# Mutating an antibody Fv against a DUF86 domain-containing protein

The target was a DUF86 domain-containing protein from Chloroflexota: MKTTRDYLLDFLDYIAKVEQFTREGRERFLTDEKTQMATLRGFEVIGEIAKRLPESLLEQQPEIEWKKIKGFRDFLAHHYEEVLPVIVWESVEKLPELRAAVEALLASLPLDDE

The starting Fv (chains H: and L:, each numbered sequentially; target residues unprefixed) was: VH: EVQLQESGAELMKPGASVKISCKATGYTSGSRYFEWIKQRPGHSLEWIGEINIDDGEAYYNEKVKGKVTFTADASSNTAYMQLSSLTSEDSAVYYCARWYNYEAYWGQGTTLTVSS VL: DIELTQSPATLSVTPGDSVSLSCRASQSVWLFFHWYQQKSHESPRLLIKYAYVLASGIPSRFSGSGSGTDFTLSINSVETEDFGVYFCQQISDSPRTFGGGTKLDIK

A model of the two together, with the target as the first chain:
């Protein structure tokens, strides 16, 4: 149903959502449970999208630890209550690198492959 | 007070089955997973698996395939682990553990001795 | 399964010494890594969570560091109540796994 291009666009959309959720900064994030829960859901979706992308595509951006991104989704799906907010914030700080990698993957797709 | 209380020590014969319980008290929320851990004398800790107390979804270490069955009773906040076809290799202390408020809480341990 | 290798197996020290315990993972576990303390005839006690965060009630003489595959537990000025066995654990992958332990003994 969804194409690889569709998944990459969704990936960028959810990165942007998490960046928006956390725009008030670290101190606010660490004390605001609502923002924490929204951010966790965002990372679940990001990891799920990564799981649906071809491994051969992800390998084009080897500096990104794709296994960890997928593994974090699995962890959050079942054990989100174990994850400290400070550790989630460390993942938020890595979003600019992730966004750049996903943009590069999107740009690498053939035009007729949508 | 957050507490996990396990059932008492068991002395069993080879080939028998046993069911160990772990009751959680003092919890208002937190992780719905109860983890089970084995420690044989002189050995390290071995993760057996976990069960979600609400829906009964269980995940097992492949090493215990066919040996262990988890069940749970959400209304009593109690998890159970059944070991079947007991052998001397099953002699160990069995812990349950659960996460609450970003801390790990462990039961006192249930000692299982399998002796002919 | 992710294998955790602890070293040394035994460490003999005098109270007041500062020590470091090592744990190496066979593959990256990021920060999904804990340290536990177990005293004789007791349940394990959570000591350090997520490589570097002290668990509730743990004295500040304990600290953790590392990420990925190499992790260190440090005890600044060991006290007599610190003797026991220390286990590392990874929770990144299923099954969750523990190291073999480091026994901290009085010299």
């Amino acid at each position: 149903m969804k194409t690889t291009r569709d998944y990459l666009l969704d990936f960028l959309d959810y990165i942007a959502k998490v960046e928006q959720f956390t725009r008030e900064g670290r101190e606010r994030f660490l004390t605001d449970e609502k923002t924490q829960m929204a951010t966790l859901r965002g990372f679940e979706v990001i990891g799920e999208i990564a799981k649906r992308l071809p491994e051969s595509l992800l390998e084009q951006q080897p500096e990104i630890e794709w296994k960890k991104i997928k593994g974090f989704r699995d962890f959050l799906a079942h054990h989100y209550e174990e994850v400290l907010p400070v550790i989630v914030w460390e993942s938020v700080e890595k979003l600019p690198e992730l966004r750049a990698a996903v943009e590069a993957l999107l740009a690498s797709l053939p035009l007729d492959d949508e | 007070e957050v507490q996990l209380q396990e059932s008492g020590a068991e002395l069993m014969k080879p080939g028998a089955s046993v069911k160990i319980s772990c009751k959680a008290t003092g919890y208002t929320s937190g992780s719905r997973y109860f983890e089970w851990i084995k420690q044989r004398p002189g050995h390290s800790l071995e993760w057996i698996g976990e069960i979600n107390i609400d829906d009964g979804e269980a995940y097992y270490n492949e090493k215990v395939k066919g040996k262990v069955t988890f069940t749970a009773d959400a209304s009593s906040n109690t998890a159970y682990m059944q070991l079947s076809s007991l052998t001397s290799e099953d002699s160990a202390v069995y812990y349950c553990a659960r996460w609450y408020n970003y801390e790990a809480y462990w039961g006192q341990g249930t000692t299982l001795t399998v002796s002919s | 399964d992710i294998e955790l290798t602890q070293s040394p197996a035994t460490l003999s020290v005098t109270p007041g010494d500062s020590v470091s315990l090592s744990c190496r993972a066979s593959q990256s576990v990021w920060l999904f890594f804990h340290w536990y303390q177990q005293k004789s005839h007791e349940s394990p006690r959570l000591l350090i969570k997520y490589a570097y965060v002290l668990a509730s009630g743990i004295p500040s003489r304990f600290s953790g560091s590392g990420s990925g595959t190499d992790f260190t537990l440090s005890i600044n000025s060991v006290e007599t109540e610190d003797f026991g066995v220390y286990f590392c654990q990874q929770i990144s992958d299923s099954p969750r796994t523990f190291g073999g332990g480091t026994k901290l003994d009085i010299k």

Every structure and effect here came from computation, not from experiment.

Variant 1. The predicted consequence of L:Trp30→Phe + L:Phe32→Leu + L:Val53→Tyr was much weaker binding than the starting design. The original residues had rested against Lys68, the Phe72/Phe75 pair and Leu84, respectively. The new complex could not be modelled reliably, so we could only suspect that shrinking two aromatics cost hydrophobic contact.

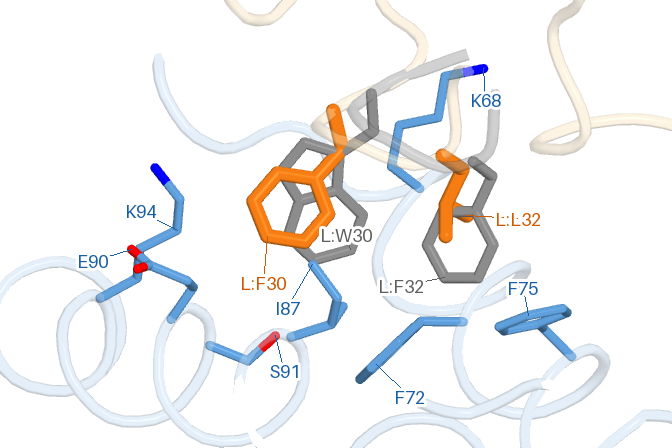
L:Trp30→Phe and L:Phe32→Leu near Lys68, Phe72 and Phe75, with old side chains gray, new ones orange and target residues blue. Each close-up shows one of several predicted models, with close polar atoms joined by dashes; the text goes by what most predictions agree on, which may be fewer bonds.

Variant 2. If I had to sum up the prediction for L:Tyr50→Pro + L:Arg96→Gln, it'd be "far worse". The tyrosine had hydrogen-bonded to the Glu82 backbone and touched Leu84 and Ile87, while the arginine had formed a salt bridge with Glu82. No dependable structure emerged, but neither replacement could offer the same chemistry.

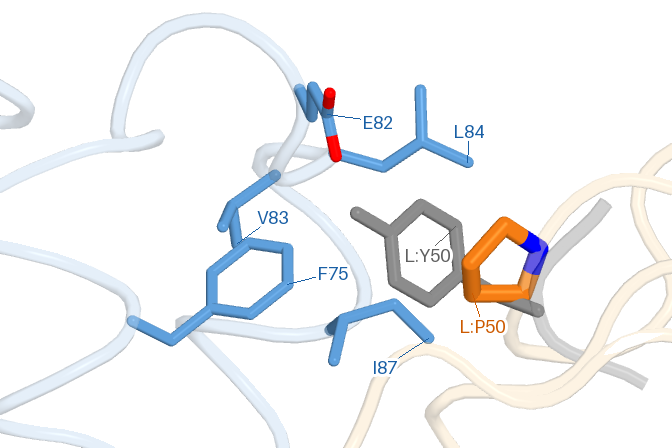
L:Tyr50→Pro overlaid on the earlier pose, near Glu82, Leu84 and Ile87.

Variant 3. The binder bearing H:Glu35→Tyr + L:Lys49→Trp + L:Arg96→Asn was predicted to fall far below the current lead. It removed a like charge near Glu82, but also the salt-bridge partner, and put a bulky ring where framework L:Lys49 had met Leu84. Its placement was uncertain.

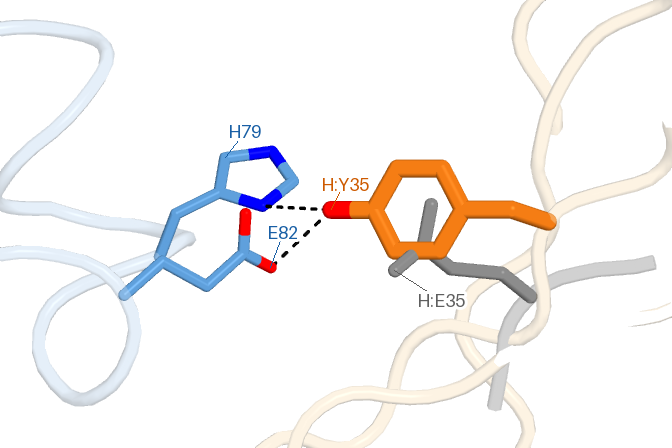
H:Glu35→Tyr near His79 and Glu82.

Variant 4. In our computational screen, L:Trp30→Phe + L:Pro95→His was predicted to weaken binding. The smaller ring left Lys68 for Lys94, and H:Glu50 lost its packing against His79. L:95 had no lasting target contact either way, though losing proline may have altered its loop.

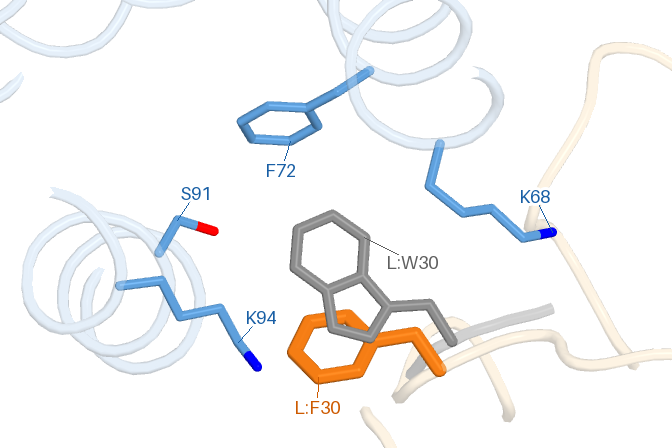
L:Trp30→Phe near Lys68 and Lys94.

Variant 5. H:Tyr33→Phe + L:Trp30→Phe + L:Arg96→Lys had the predicted consequence of greatly weakened binding. The original rings had touched His78, His79 and Lys68; their successors could not be placed with confidence. Lysine kept the positive charge, but perhaps lacked arginine's reach toward Glu82.

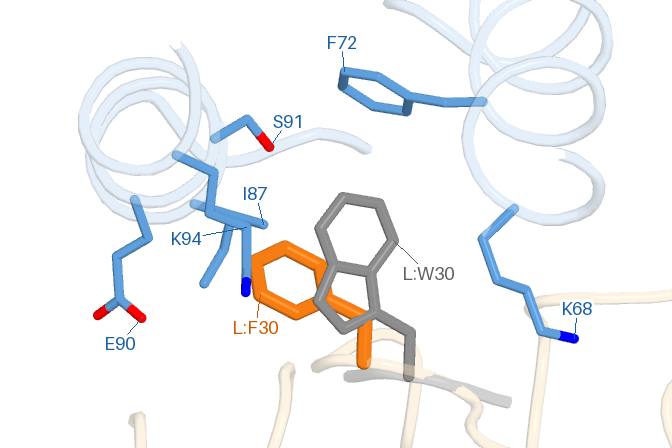
L:Trp30→Phe near Lys68, Glu90 and Lys94.

Variant 6. Summed up briefly, L:Phe32→Ile + L:Ile91→Tyr was predicted to be much worse. Both original side chains had leaned on Phe75, and L:Phe32 on Phe72 too. The model was inconclusive, but exchanging the positions of ring and branched chain plausibly spoiled that fit.

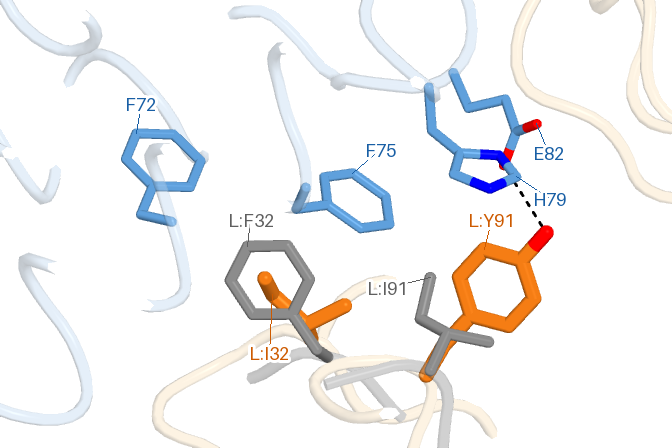
L:Ile91→Tyr and L:Phe32→Ile near Phe72 and Phe75.

Variant 7. The binder bearing H:Tyr33→Phe + H:Asn52→Asp + L:Trp30→Phe was predicted to perform about like the current lead, and was not kept. H:Phe33 still lay against His78 and His79, suggesting the hydroxyl was dispensable. H:52 made no persistent contact before or after, and L:Phe30 traded Lys68 for Glu90 and Lys94.

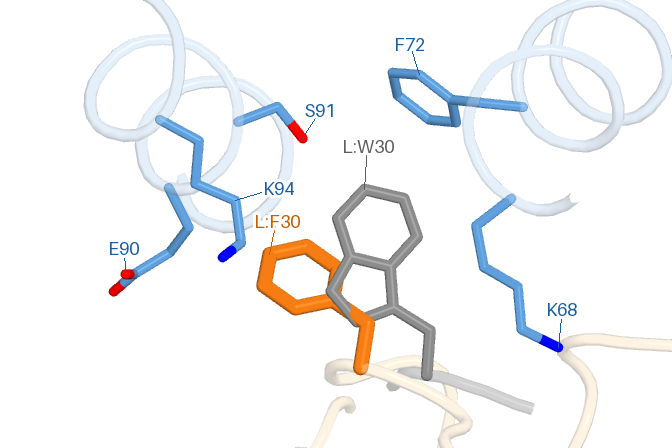
L:Trp30→Phe near Lys68, Glu90 and Lys94.

Variant 8. Our screen predicted that H:Tyr59→His + L:Tyr50→Ile would sharply weaken binding. The tyrosines had hydrogen-bonded to His78 and the Glu82 backbone, respectively. The new arrangement was unresolved, though isoleucine has no side-chain donor and less surface to offer Leu84 and Ile87.

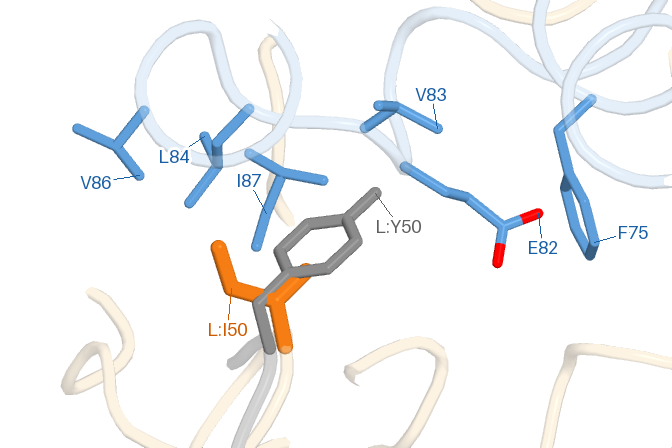
L:Tyr50→Ile near Glu82, Leu84 and Ile87.

Variant 9. The consequence of H:Tyr102→Trp + L:Phe32→Trp + L:Arg96→Leu was a large drop in predicted binding. H:Tyr102 had covered Glu81, Val83, Leu84 and Pro85, and L:Phe32 the two target phenylalanines. Without a trustworthy model, we could not separate possible crowding from loss of the salt bridge.

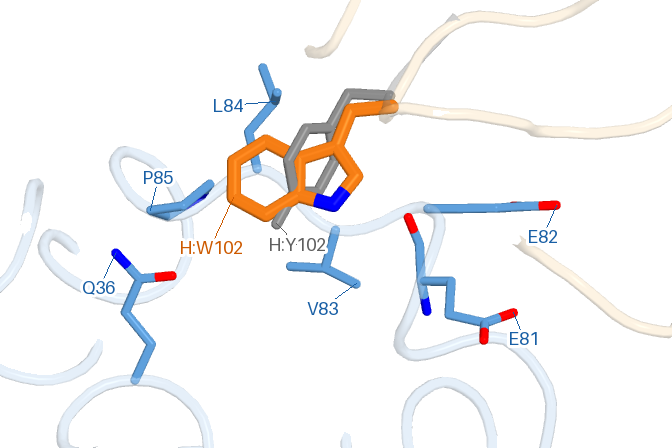
H:Tyr102→Trp overlaid on the earlier pose, near Glu81, Val83, Leu84 and Pro85.

Variant 10. If I had to sum up the prediction for H:Tyr33→Phe + H:Asn52→Asp + L:Ser92→Phe in a word, it'd be "better". All three were carried into the current lead. H:Phe33 kept both histidines, and H:Asp52 still had no steady partner. Where serine had made no lasting contact, L:Phe92 lay over Gly71, whose lack of a side chain leaves room for a ring.

Elsewhere, H:Arg32 gained a hydrogen bond to Tyr80, H:Tyr102 reached Glu82, and L:Trp30 reached Lys67. Variant 7 had shared the heavy-chain mutations, which pointed toward L:Phe92, but it had also changed L:Trp30, so the comparison was not clean.

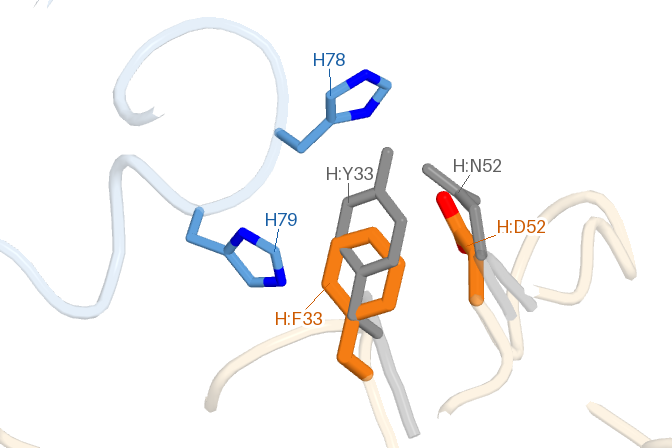
H:Tyr33→Phe and H:Asn52→Asp near His78 and His79.

Variant 11. The binder bearing H:Glu50→Asp + L:Ile91→Leu + L:Arg96→Lys was predicted to underperform the current lead by a wide margin, and its geometry was unreliable. These conservative swaps altered the hydrogen-bond partner of His79, a neighbour of Phe75 and the salt-bridge partner of Glu82. Length and shape probably mattered as well as chemical class.

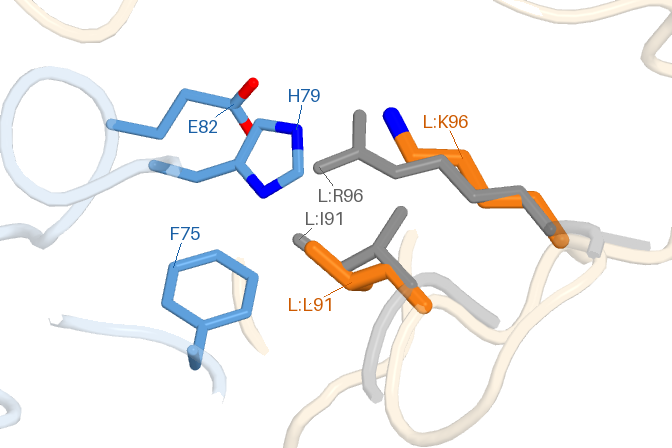
L:Arg96→Lys and L:Ile91→Leu overlaid on the earlier pose, near Phe75 and Glu82.

Variant 12. In our screen, H:Gly30→Asp + H:Ser31→Asp + L:Tyr50→Val was predicted to weaken binding severely, with no settled orientation. Both heavy-chain positions had grazed Glu81, and H:Ser31 also Glu82, so aspartates risked repulsion. Valine also removed the ring beside Leu84 and Ile87 and the bond to the Glu82 backbone.

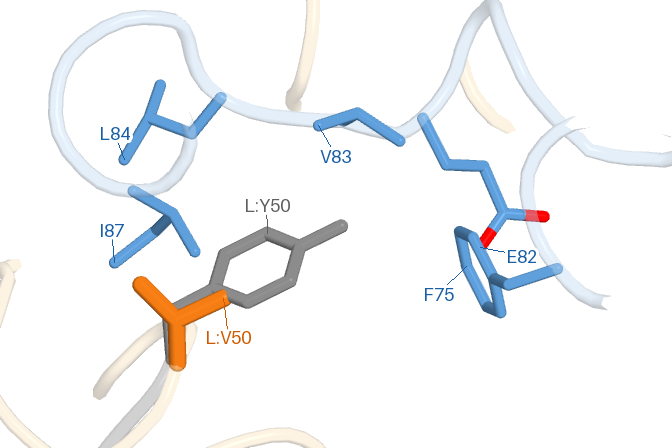
L:Tyr50→Val overlaid on the earlier pose, near Glu82, Leu84 and Ile87.

Variant 13. The predicted consequence of H:Asp54→Glu + L:Val53→Thr + L:Phe92→Ser was far weaker binding. H:Asp54 had had no regular partner, but the other mutations put a hydroxyl where valine had met Leu84 and removed the ring over Gly71. Lost nonpolar contact was a plausible cause, though the model was too uncertain to show it.

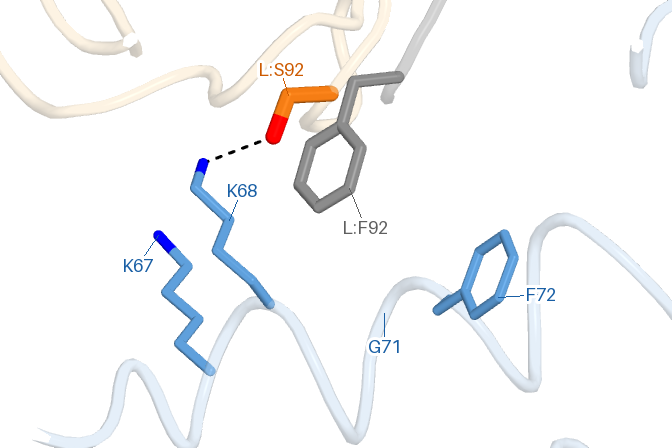
L:Phe92→Ser near Lys68 and Gly71.

Variant 14. In a word, the prediction for H:Tyr59→Lys + H:Tyr102→Thr was "worse". Lysine lost the tyrosine's contact with His78. Threonine made a backbone-to-backbone hydrogen bond with Glu81, but of the stretch from Glu82 to Pro85 it kept only Leu84. L:Phe92 gained Lys68 and H:Arg32 lost its Tyr80 bond. The new contacts apparently could not repay the losses.

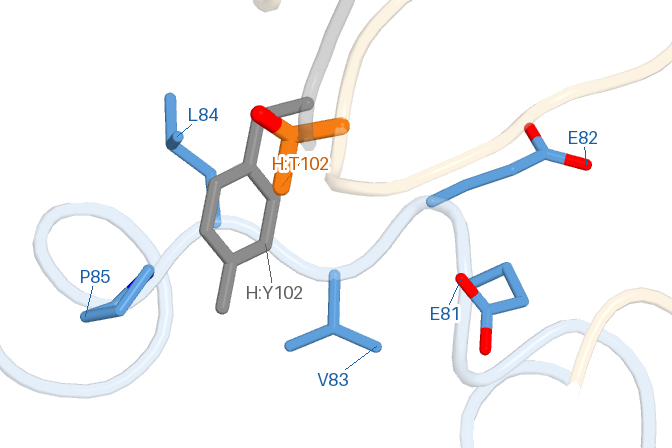
H:Tyr102→Thr near Glu81, Leu84 and Pro85.

Variant 15. The binder bearing H:Glu35→Gln + L:Tyr50→Trp was predicted to outperform the current lead by far, and replaced it. Glutamine removed the like charge beside Glu82 and only brushed that residue and His79. Tryptophan kept the bond to the Glu82 backbone and the contacts with Leu84 and Ile87, while adding packing against Phe75, Glu82 and Val83.

L:Lys49 also gained contact with Leu84 and L:Phe92 with Lys68, though H:Arg32 lost its Tyr80 bond. Less repulsion and broader hydrophobic coverage could both have helped; neither mutation was tested alone.

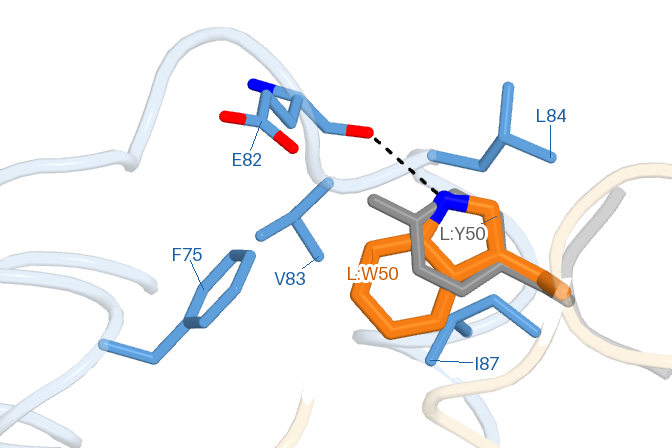
L:Tyr50→Trp near Phe75, Glu82, Val83, Leu84 and Ile87.

Variant 16. Our screen predicted that H:Arg32→Phe + L:Lys49→Val would greatly weaken binding. Arginine had only skimmed His78 and Glu81, phenylalanine found no stable partner, and valine still touched Leu84. L:Phe92 lost Lys68, while H:Tyr102 gained packing and a backbone hydrogen bond with Glu81. These contacts hardly explained the drop; removing two positive charges near an acidic surface might have.

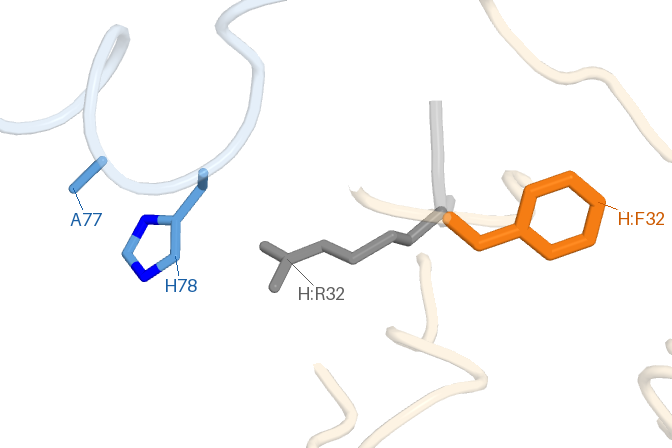
H:Arg32→Phe near Ala77 and His78.

Variant 17. The consequence of H:Arg32→Asp + H:Trp99→Asn + L:Arg96→Ile was much poorer predicted binding, with no credible structure. The mutations put an acid near Glu81 and deprived Glu82 of both an adjoining indole and its salt bridge, which probably left this acidic patch poorly matched.

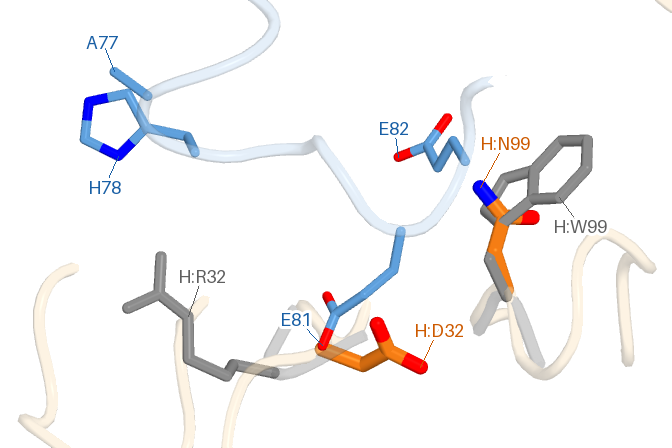
H:Arg32→Asp and H:Trp99→Asn overlaid on the earlier pose, near His78, Glu81 and Glu82.

The best design overall was variant 15, carrying H:Tyr33→Phe + H:Glu35→Gln + H:Asn52→Asp + L:Tyr50→Trp + L:Ser92→Phe. It was predicted to bind far better than the start, with a confidently modelled interface.

Its sequence was: VH: EVQLQESGAELMKPGASVKISCKATGYTSGSRFFQWIKQRPGHSLEWIGEIDIDDGEAYYNEKVKGKVTFTADASSNTAYMQLSSLTSEDSAVYYCARWYNYEAYWGQGTTLTVSS VL: DIELTQSPATLSVTPGDSVSLSCRASQSVWLFFHWYQQKSHESPRLLIKWAYVLASGIPSRFSGSGSGTDFTLSINSVETEDFGVYFCQQIFDSPRTFGGGTKLDIK

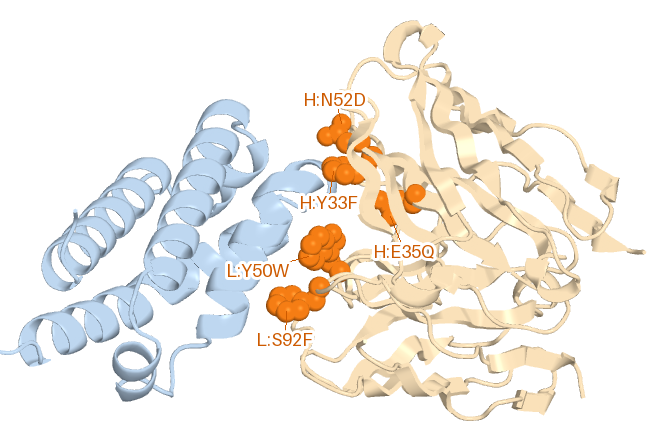
The final complex, with the target pale blue, the binder pale orange and side chains that differ from the start as orange spheres.

So what did this target want? Around Glu82, the predictions favored arginine at L:96, tryptophan at H:99 and neutral glutamine at H:35. Over the hydrophobic surface from Phe72 and Phe75 to Val83, Leu84, Pro85 and Ile87, they favored aromatics at L:32, L:50 and H:102, supported by L:Ile91, L:Val53 and L:Lys49. His78 and His79 were matched by a ring at H:33, with H:Glu50 hydrogen-bonding to His79. At the edges, L:Phe92 covered Gly71 and Lys68, L:Trp30 met Glu65, Lys67 and Lys68, and L:Tyr52 hydrogen-bonded to Glu90.

The predictions disfavored every variant that replaced L:Arg96, even with lysine, changed L:Phe32 or L:Ile91, put a nonaromatic residue at L:50, or added acids near Glu81. Because mutations always came in groups, these were patterns across variants, not verdicts on single residues.